# Variants of a minibinder against a PRD domain-containing protein

The target was a PRD domain-containing protein from Lactobacillaceae.

Target sequence: MSDETAKKLEILYDVGKLSDEDLAFIRLVDQYLVQTIGERDSEMFLIHLSVALERSHKQESVDALPDNLWAEVTDDPEYQKALNIWQHVAPSRPVDLSDFETRYIIMHLVNILRRG

Starting binder sequence: GAEETIRALFAYVEEIKELGRALAAAIRAGAKKWQIFWFTTSIIIIVDMYMVWTKGKAKAYPGSEDVQRAKEEVLRRLREAKRELMALTRRLMQ

Predicted complex (target, then binder):
């Protein structure tokens, strides 16, 4: 991840929005992305992941991604690779993530894969 | 110090403006609806994060009138940006 992304995550940690295990998971996900697909512009994804973890620790819900937009994501040529990446890192998650959160995460991963 | 804090708070507004311009450029380049939705909702998340950070940073300087004024102005601008992005999100869902 970039130095600017790392600073933003560190601020979230310092203000109590991320736990030690949340930050460790985010770093693990970033390392796996770099190993698998190289350095990408992942700031929005990693920030989203931090927010999704915080919501899930608080047992807060998130609005569903509209079904027609989700269908466009699942139809994308990069969808299967994004799903495989998520399936690899997801077992290390510090908290369970809802199906709605998972869809947003996969959408962000598809975006990273298409932009690189 | 207090001056550095004020600069950091207004930098959040400038970063959101830059992201808004990048979003507009993606729309002009013919990005798909799901990509525009992704970008718009991602910026909304960052705006919400900056509102939290603005409040948090200002708490370090409760007696600084300048920091408290900067906090209020930055929050006002961030809320306005969020309203515009939410309106775009609603149009994308139609």
């Amino acid at each position: 991840m970039s130095d600017e992304t790392a600073k933003k995550l560190e601020i979230l940690y310092d203000v109590g929005k991320l736990s030690d295990e949340d930050l460790a998971f985010i770093r693990l996900v970033d390392q796996y992305l770099v190993q698998t697909i190289g350095e990408r512009d992942s700031e929005m994804f990693l920030i989203h992941l931090s927010v999704a973890l915080e919501r899930s620790h608080k047992q807060e819900s998130v609005d569903a991604l509209p079904d027609n937009l989700w269908a466009e994501v699942t139809d994308d040529p990069e969808y299967q690779k994004a799903l495989n990446i998520w399936q690899h890192v997801a077992p290390s998650r510090p908290v369970d993530l809802s199906d709605f959160e998972t869809r947003y995460i996969i959408m962000h991963l598809v975006n990273i894969l298409r932009r690189g | 110090g207090a001056e550095e804090t004020i600069r950091a708070l207004f930098a959040y507004v400038e970063e959101i403006k830059e992201l808004g311009r990048a979003l507009a450029a993606a729309i002009r380049a013919g990005a798909k609806k799901w990509q525009i939705f992704w970008f718009t909702t991602s910026i909304i998340i960052i705006v919400d994060m900056y509102m939290v950070w603005t409040k948090g940073k200002a708490k370090a300087y409760p007696g600084s009138e300048d920091v408290q004024r900067a906090k209020e102005e930055v929050l006002r601008r961030l809320r306005e940006a969020k309203r515009e992005l939410m309106a775009l999100t609603r149009r994308l869902m139609q």

All structures and outcomes here were predicted rather than measured, and real binding may differ.

## Around the target's M44

F39V, in the binder's second helix, was expected to lower affinity relative to the starting design, the first baseline. F39 had rested against target M44. The variant could not be placed reliably, so it is only an inference that valine was too short to cover that methionine.

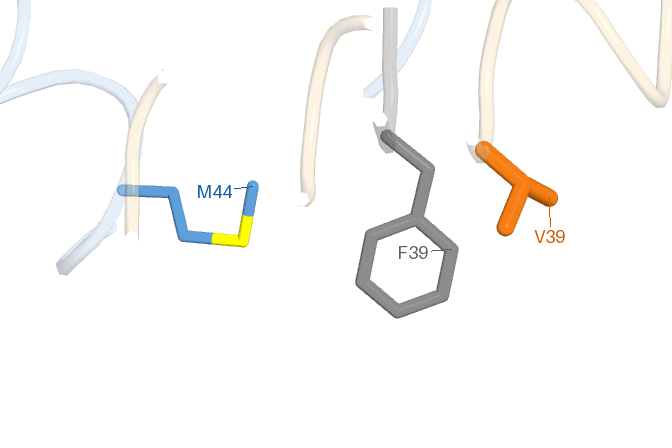
F39V beside target M44, with the old side chain gray, the new one orange and target residues blue. In every panel, a dashed line is a polar contact in that particular model; the text follows the consensus of the predictions, so the two can differ.

Next door, W38F seemed not to matter for predicted binding. W38 had touched target M44, M107, H108 and N111 and hydrogen-bonded to H108. Phenylalanine lacks that donor, but the variant's structure was too uncertain to explain the tolerance. W38 stayed.

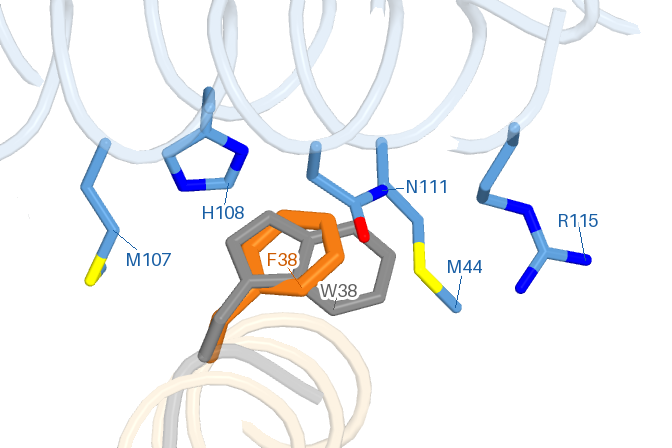
W38F with target M44, M107, H108, N111 and R115.

## The target's first helix and the L69 region

Relative to the baseline, G56Y was predicted to bind far better. Glycine, late in helix 2, had made no lasting contact. Tyrosine lay against target I11 and V15 and hydrogen-bonded to D14, while binder I46, M49 and W53 gained contacts with target I47 or V51. The ring plausibly covered an unused hydrophobic patch, with a hydroxyl suited to its polar rim. This variant became the baseline.

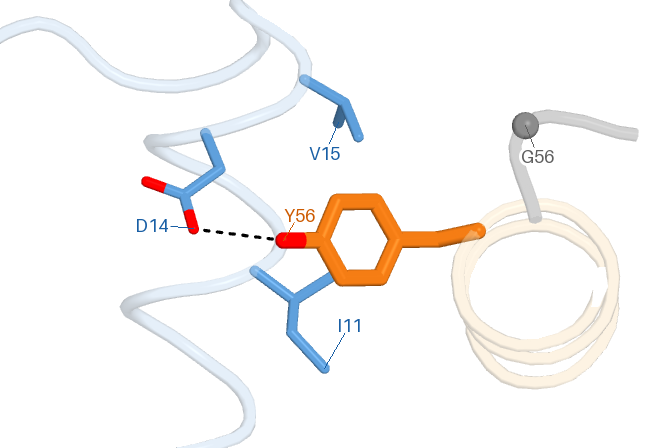
G56Y with target I11, D14 and V15.

Introducing M49I into helix 2 decreased the computed affinity. Methionine had reached target L12, I47 and V51; isoleucine lost V51, and binder W53 and Y56 also lost contacts. A long, flexible side chain may have fitted here better than a shorter, branched one. M49 was retained.

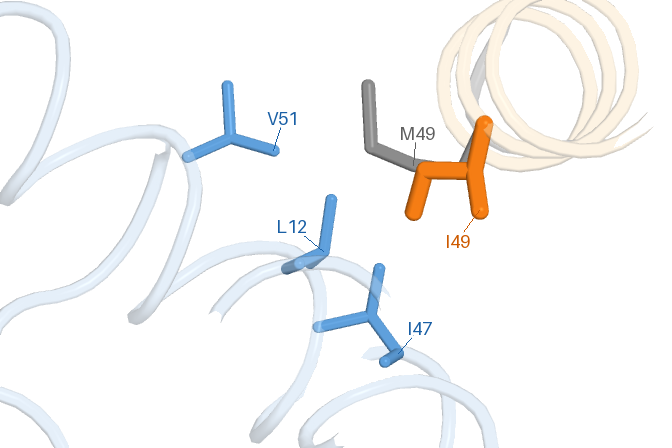
M49I with target L12, I47 and V51.

With K33L applied at the start of helix 2, modelled binding was reduced. Both lysine and leucine touched target L69, so the contacts did not explain the loss. The edit was dropped.

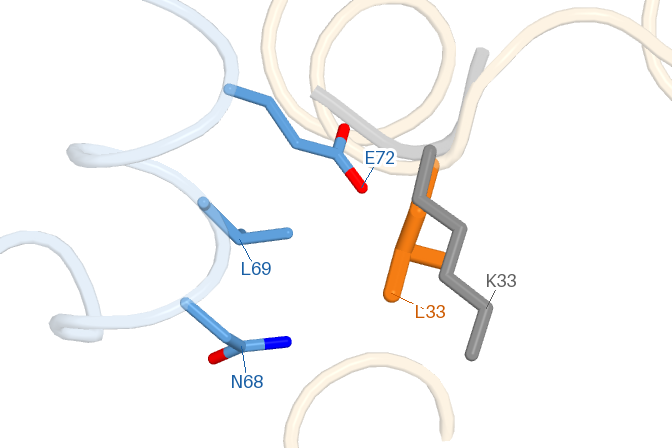
K33L with target N68, L69 and E72.

Y56R in the binder was expected to lower affinity. Arginine still touched target V15 and hydrogen-bonded to the backbone of D14, but gave up I11. Binder M49 also exchanged target I47 and V51 for K8. A positive charge near an aspartate apparently could not replace the ring's hydrophobic cover, and Y56 stayed.

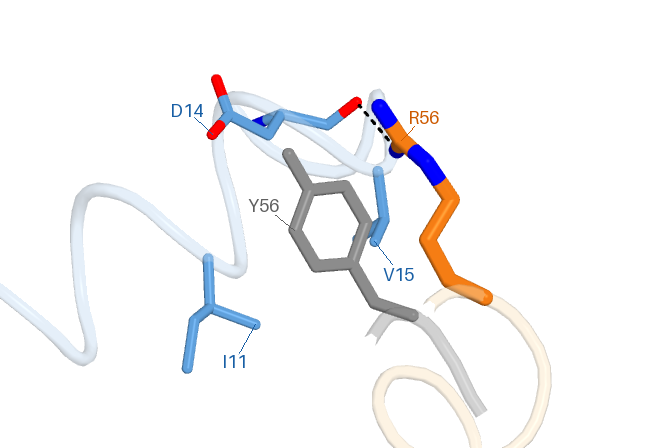
Y56R with target I11, D14 and V15.

The neighbouring edit, K57L, seemed to make no difference to predicted binding. Neither side chain held a consistent contact with the target, so the added hydrophobic surface presumably had no partner. The baseline was unchanged.

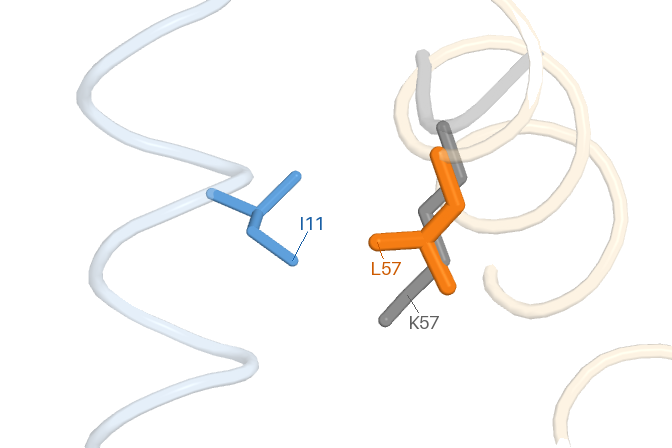
K57L with target I11.

Compared with the baseline, W53F in helix 2 was predicted to bind far better. Tryptophan had touched target K8, I11, L12 and I47 and hydrogen-bonded to the K8 backbone. Phenylalanine kept only the packing against K8, I11 and L12. Among other shifts, binder Y50 gained a hydrogen bond to target K8, and binder M49 moved onto that lysine. The smaller ring may have let its neighbours settle better, despite making fewer contacts itself. The edit was carried forward.

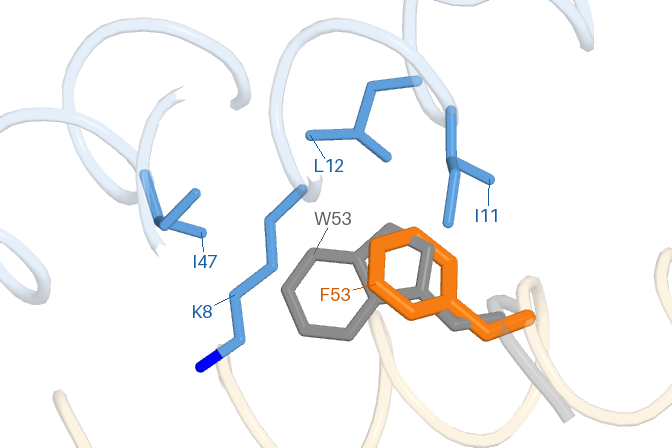
W53F with target K8, I11, L12 and I47.

Putting V52Y into the same helix decreased the modelled affinity. Valine had touched target K17; tyrosine added V15, but binder I45 lost its contact with target I47. The bulky ring perhaps disturbed packing farther along the helix. V52 remained.

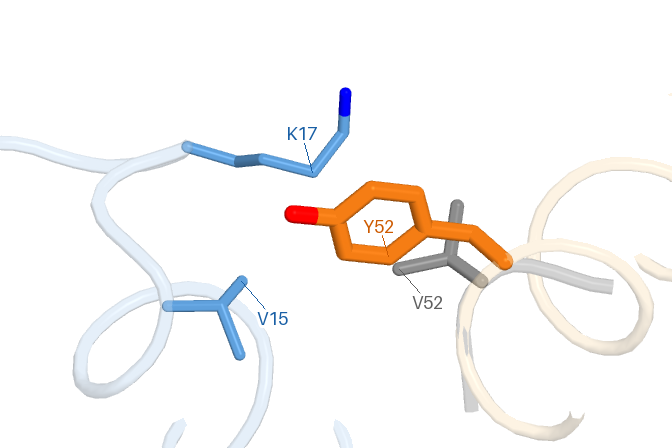
V52Y with target V15 and K17.

With F53Y applied, predicted binding was greatly reduced. Of target K8, I11 and L12, tyrosine retained only I11. Binder Y56 lost target I11, and binder I45 lost target I47. Since tryptophan had also fared much worse than phenylalanine, this site probably had little tolerance for extra bulk or a polar group. F53 was kept.

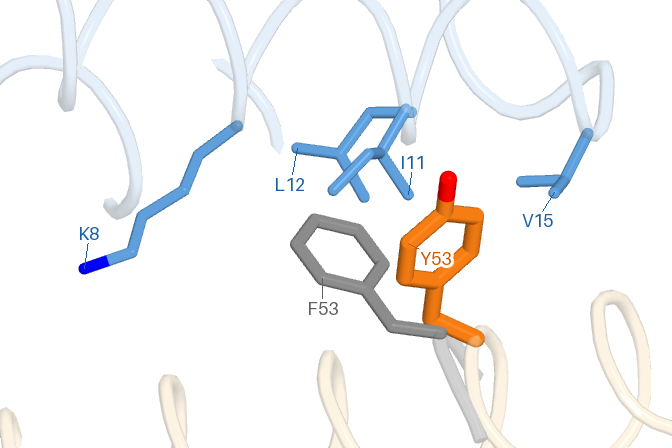
F53Y with target K8, I11, L12 and V15.

## The polar edges

Q35Y, early in the binder's helix 2, was expected to leave affinity intact. Glutamine had only grazed target R114, and tyrosine merely brushed N111. The position seemed too peripheral for a ring to contribute, and the edit was set aside.

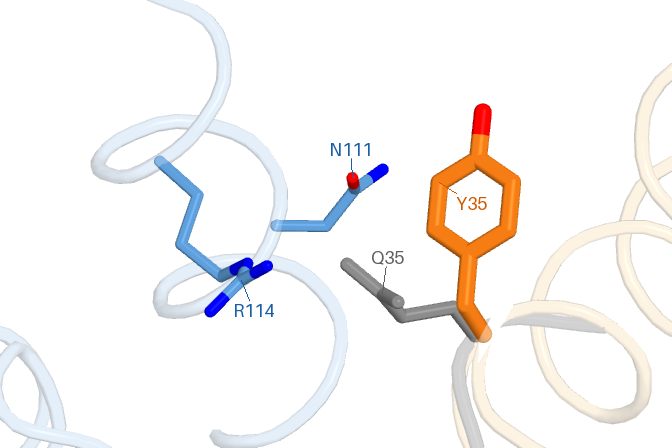
Q35Y with target N111 and R114.

V52E appeared neutral for computed binding. Like valine, glutamate leaned on target K17, but it formed no salt bridge despite their opposite charges. Its flexible chain may have been easier to accommodate than the earlier tyrosine. The baseline kept valine.

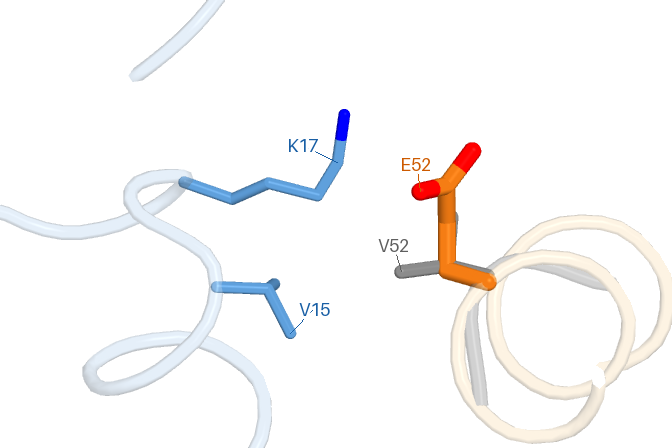
V52E with target V15 and K17.

Against the baseline, T89Y in helix 3 was predicted to bind better. Threonine had lacked a stable partner, whereas tyrosine hydrogen-bonded to D63 in a target loop, and binder M93 also gained contact with that aspartate. The longer side chain probably carried a hydroxyl across a gap that threonine could not span. This variant became the baseline.

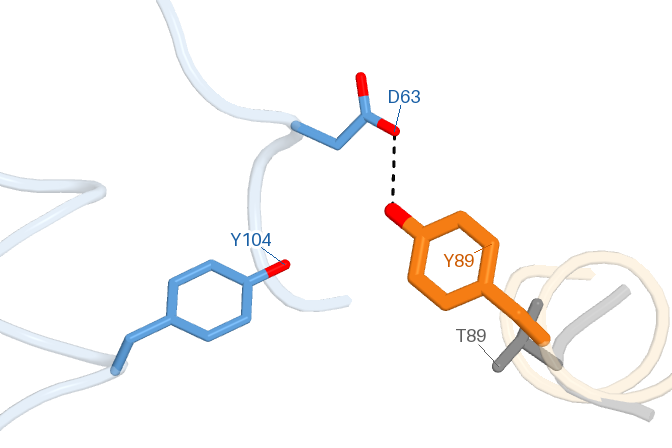
T89Y with target D63 and Y104.

## The target's H48 and M107 surfaces

Introducing I45Y midway along helix 2 left the predicted affinity about the same. Isoleucine had touched target H48; tyrosine kept it, added V51 and hydrogen-bonded to R55. Meanwhile binder I46 switched from target I47 to M44. The added contacts brought no clear benefit, and the edit was not kept.

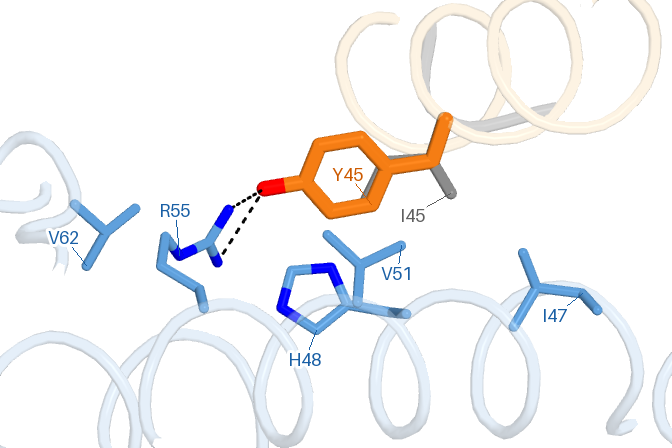
I45Y with target I47, H48, V51, R55 and V62.

With I45L applied instead, modelled binding was maintained. Leucine also touched target H48 and V51. Three different side chains had now fared alike, suggesting that covering the histidine was enough here. I45 stayed.

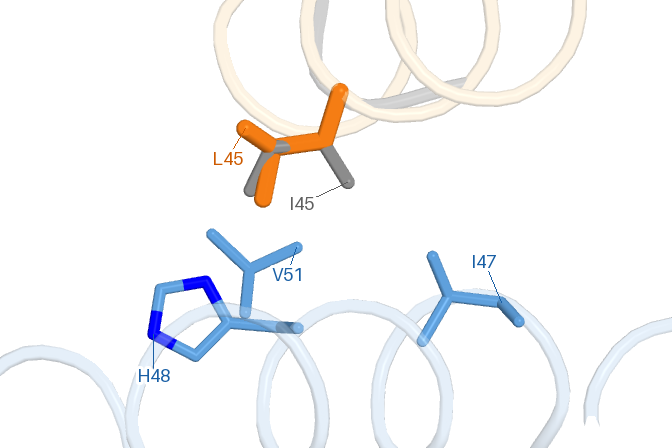
I45L with target I47, H48 and V51.

F37H, in the binder's helix 2, was expected to lower affinity. Phenylalanine had nestled among target L65, P66, L69, Y104 and M107. Histidine lost P66 and M107, and among other shifts, binder L19 and W38 lost target M44. A smaller, more polar ring probably suited this hydrophobic cluster less well. F37 was retained.

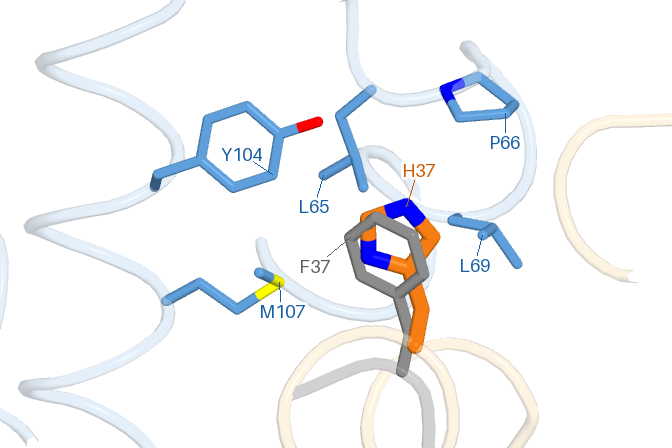
F37H with target L65, P66, L69, Y104 and M107.

W38R seemed not to matter for predicted binding. Arginine kept target M107, H108 and N111, lost M44, and hydrogen-bonded to N111 instead of H108. Elsewhere, binder E15 lost both its salt bridge with target K8 and its close approach to the like-charged E43. Arginine's long chain and flat tip may have stood in for the indole. The edit was not adopted.

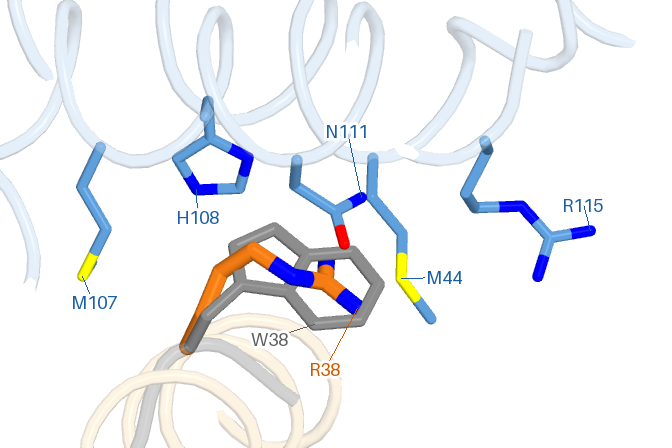
W38R with target M44, M107, H108, N111 and R115.

## The whole interface

The best design combined G56Y, W53F and T89Y. It was predicted to bind far better than the start, and its interface was modelled with confidence.

Final binder sequence: GAEETIRALFAYVEEIKELGRALAAAIRAGAKKWQIFWFTTSIIIIVDMYMVFTKYKAKAYPGSEDVQRAKEEVLRRLREAKRELMALYRRLMQ

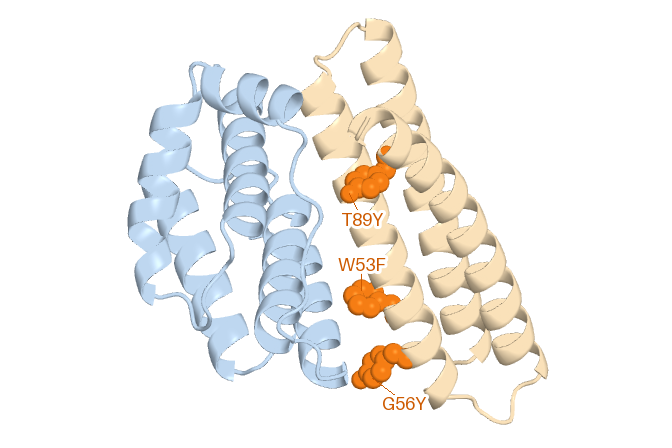
The final complex, with the target pale blue, the binder pale orange and the side chains changed by G56Y, W53F and T89Y as orange spheres.

The predictions favored an interface carried by binder helix 2, with the largest gains opposite the target's first helix. There they preferred phenylalanine at binder position 53, against target K8, I11 and L12, and tyrosine at position 56, over target I11 and V15. That tyrosine's hydrogen bond to target D14 was absent from the final model, so its packing looked the more durable feature.

Elsewhere in the binder, the predictions favored a flexible methionine at 49, phenylalanine at 39 against target M44, and phenylalanine at 37 in the cluster around target L69. On helix 3, they preferred a tyrosine at 89 that could reach target D63. Binder positions 35, 38, 45 and 57 tolerated the replacements tried, and 52 accepted glutamate.

The choices to avoid, by these predictions, were larger or more polar rings at binder position 53, glycine or arginine at 56, tyrosine at 52, shorter branched side chains at 39 and 49, histidine at 37, and leucine at 33.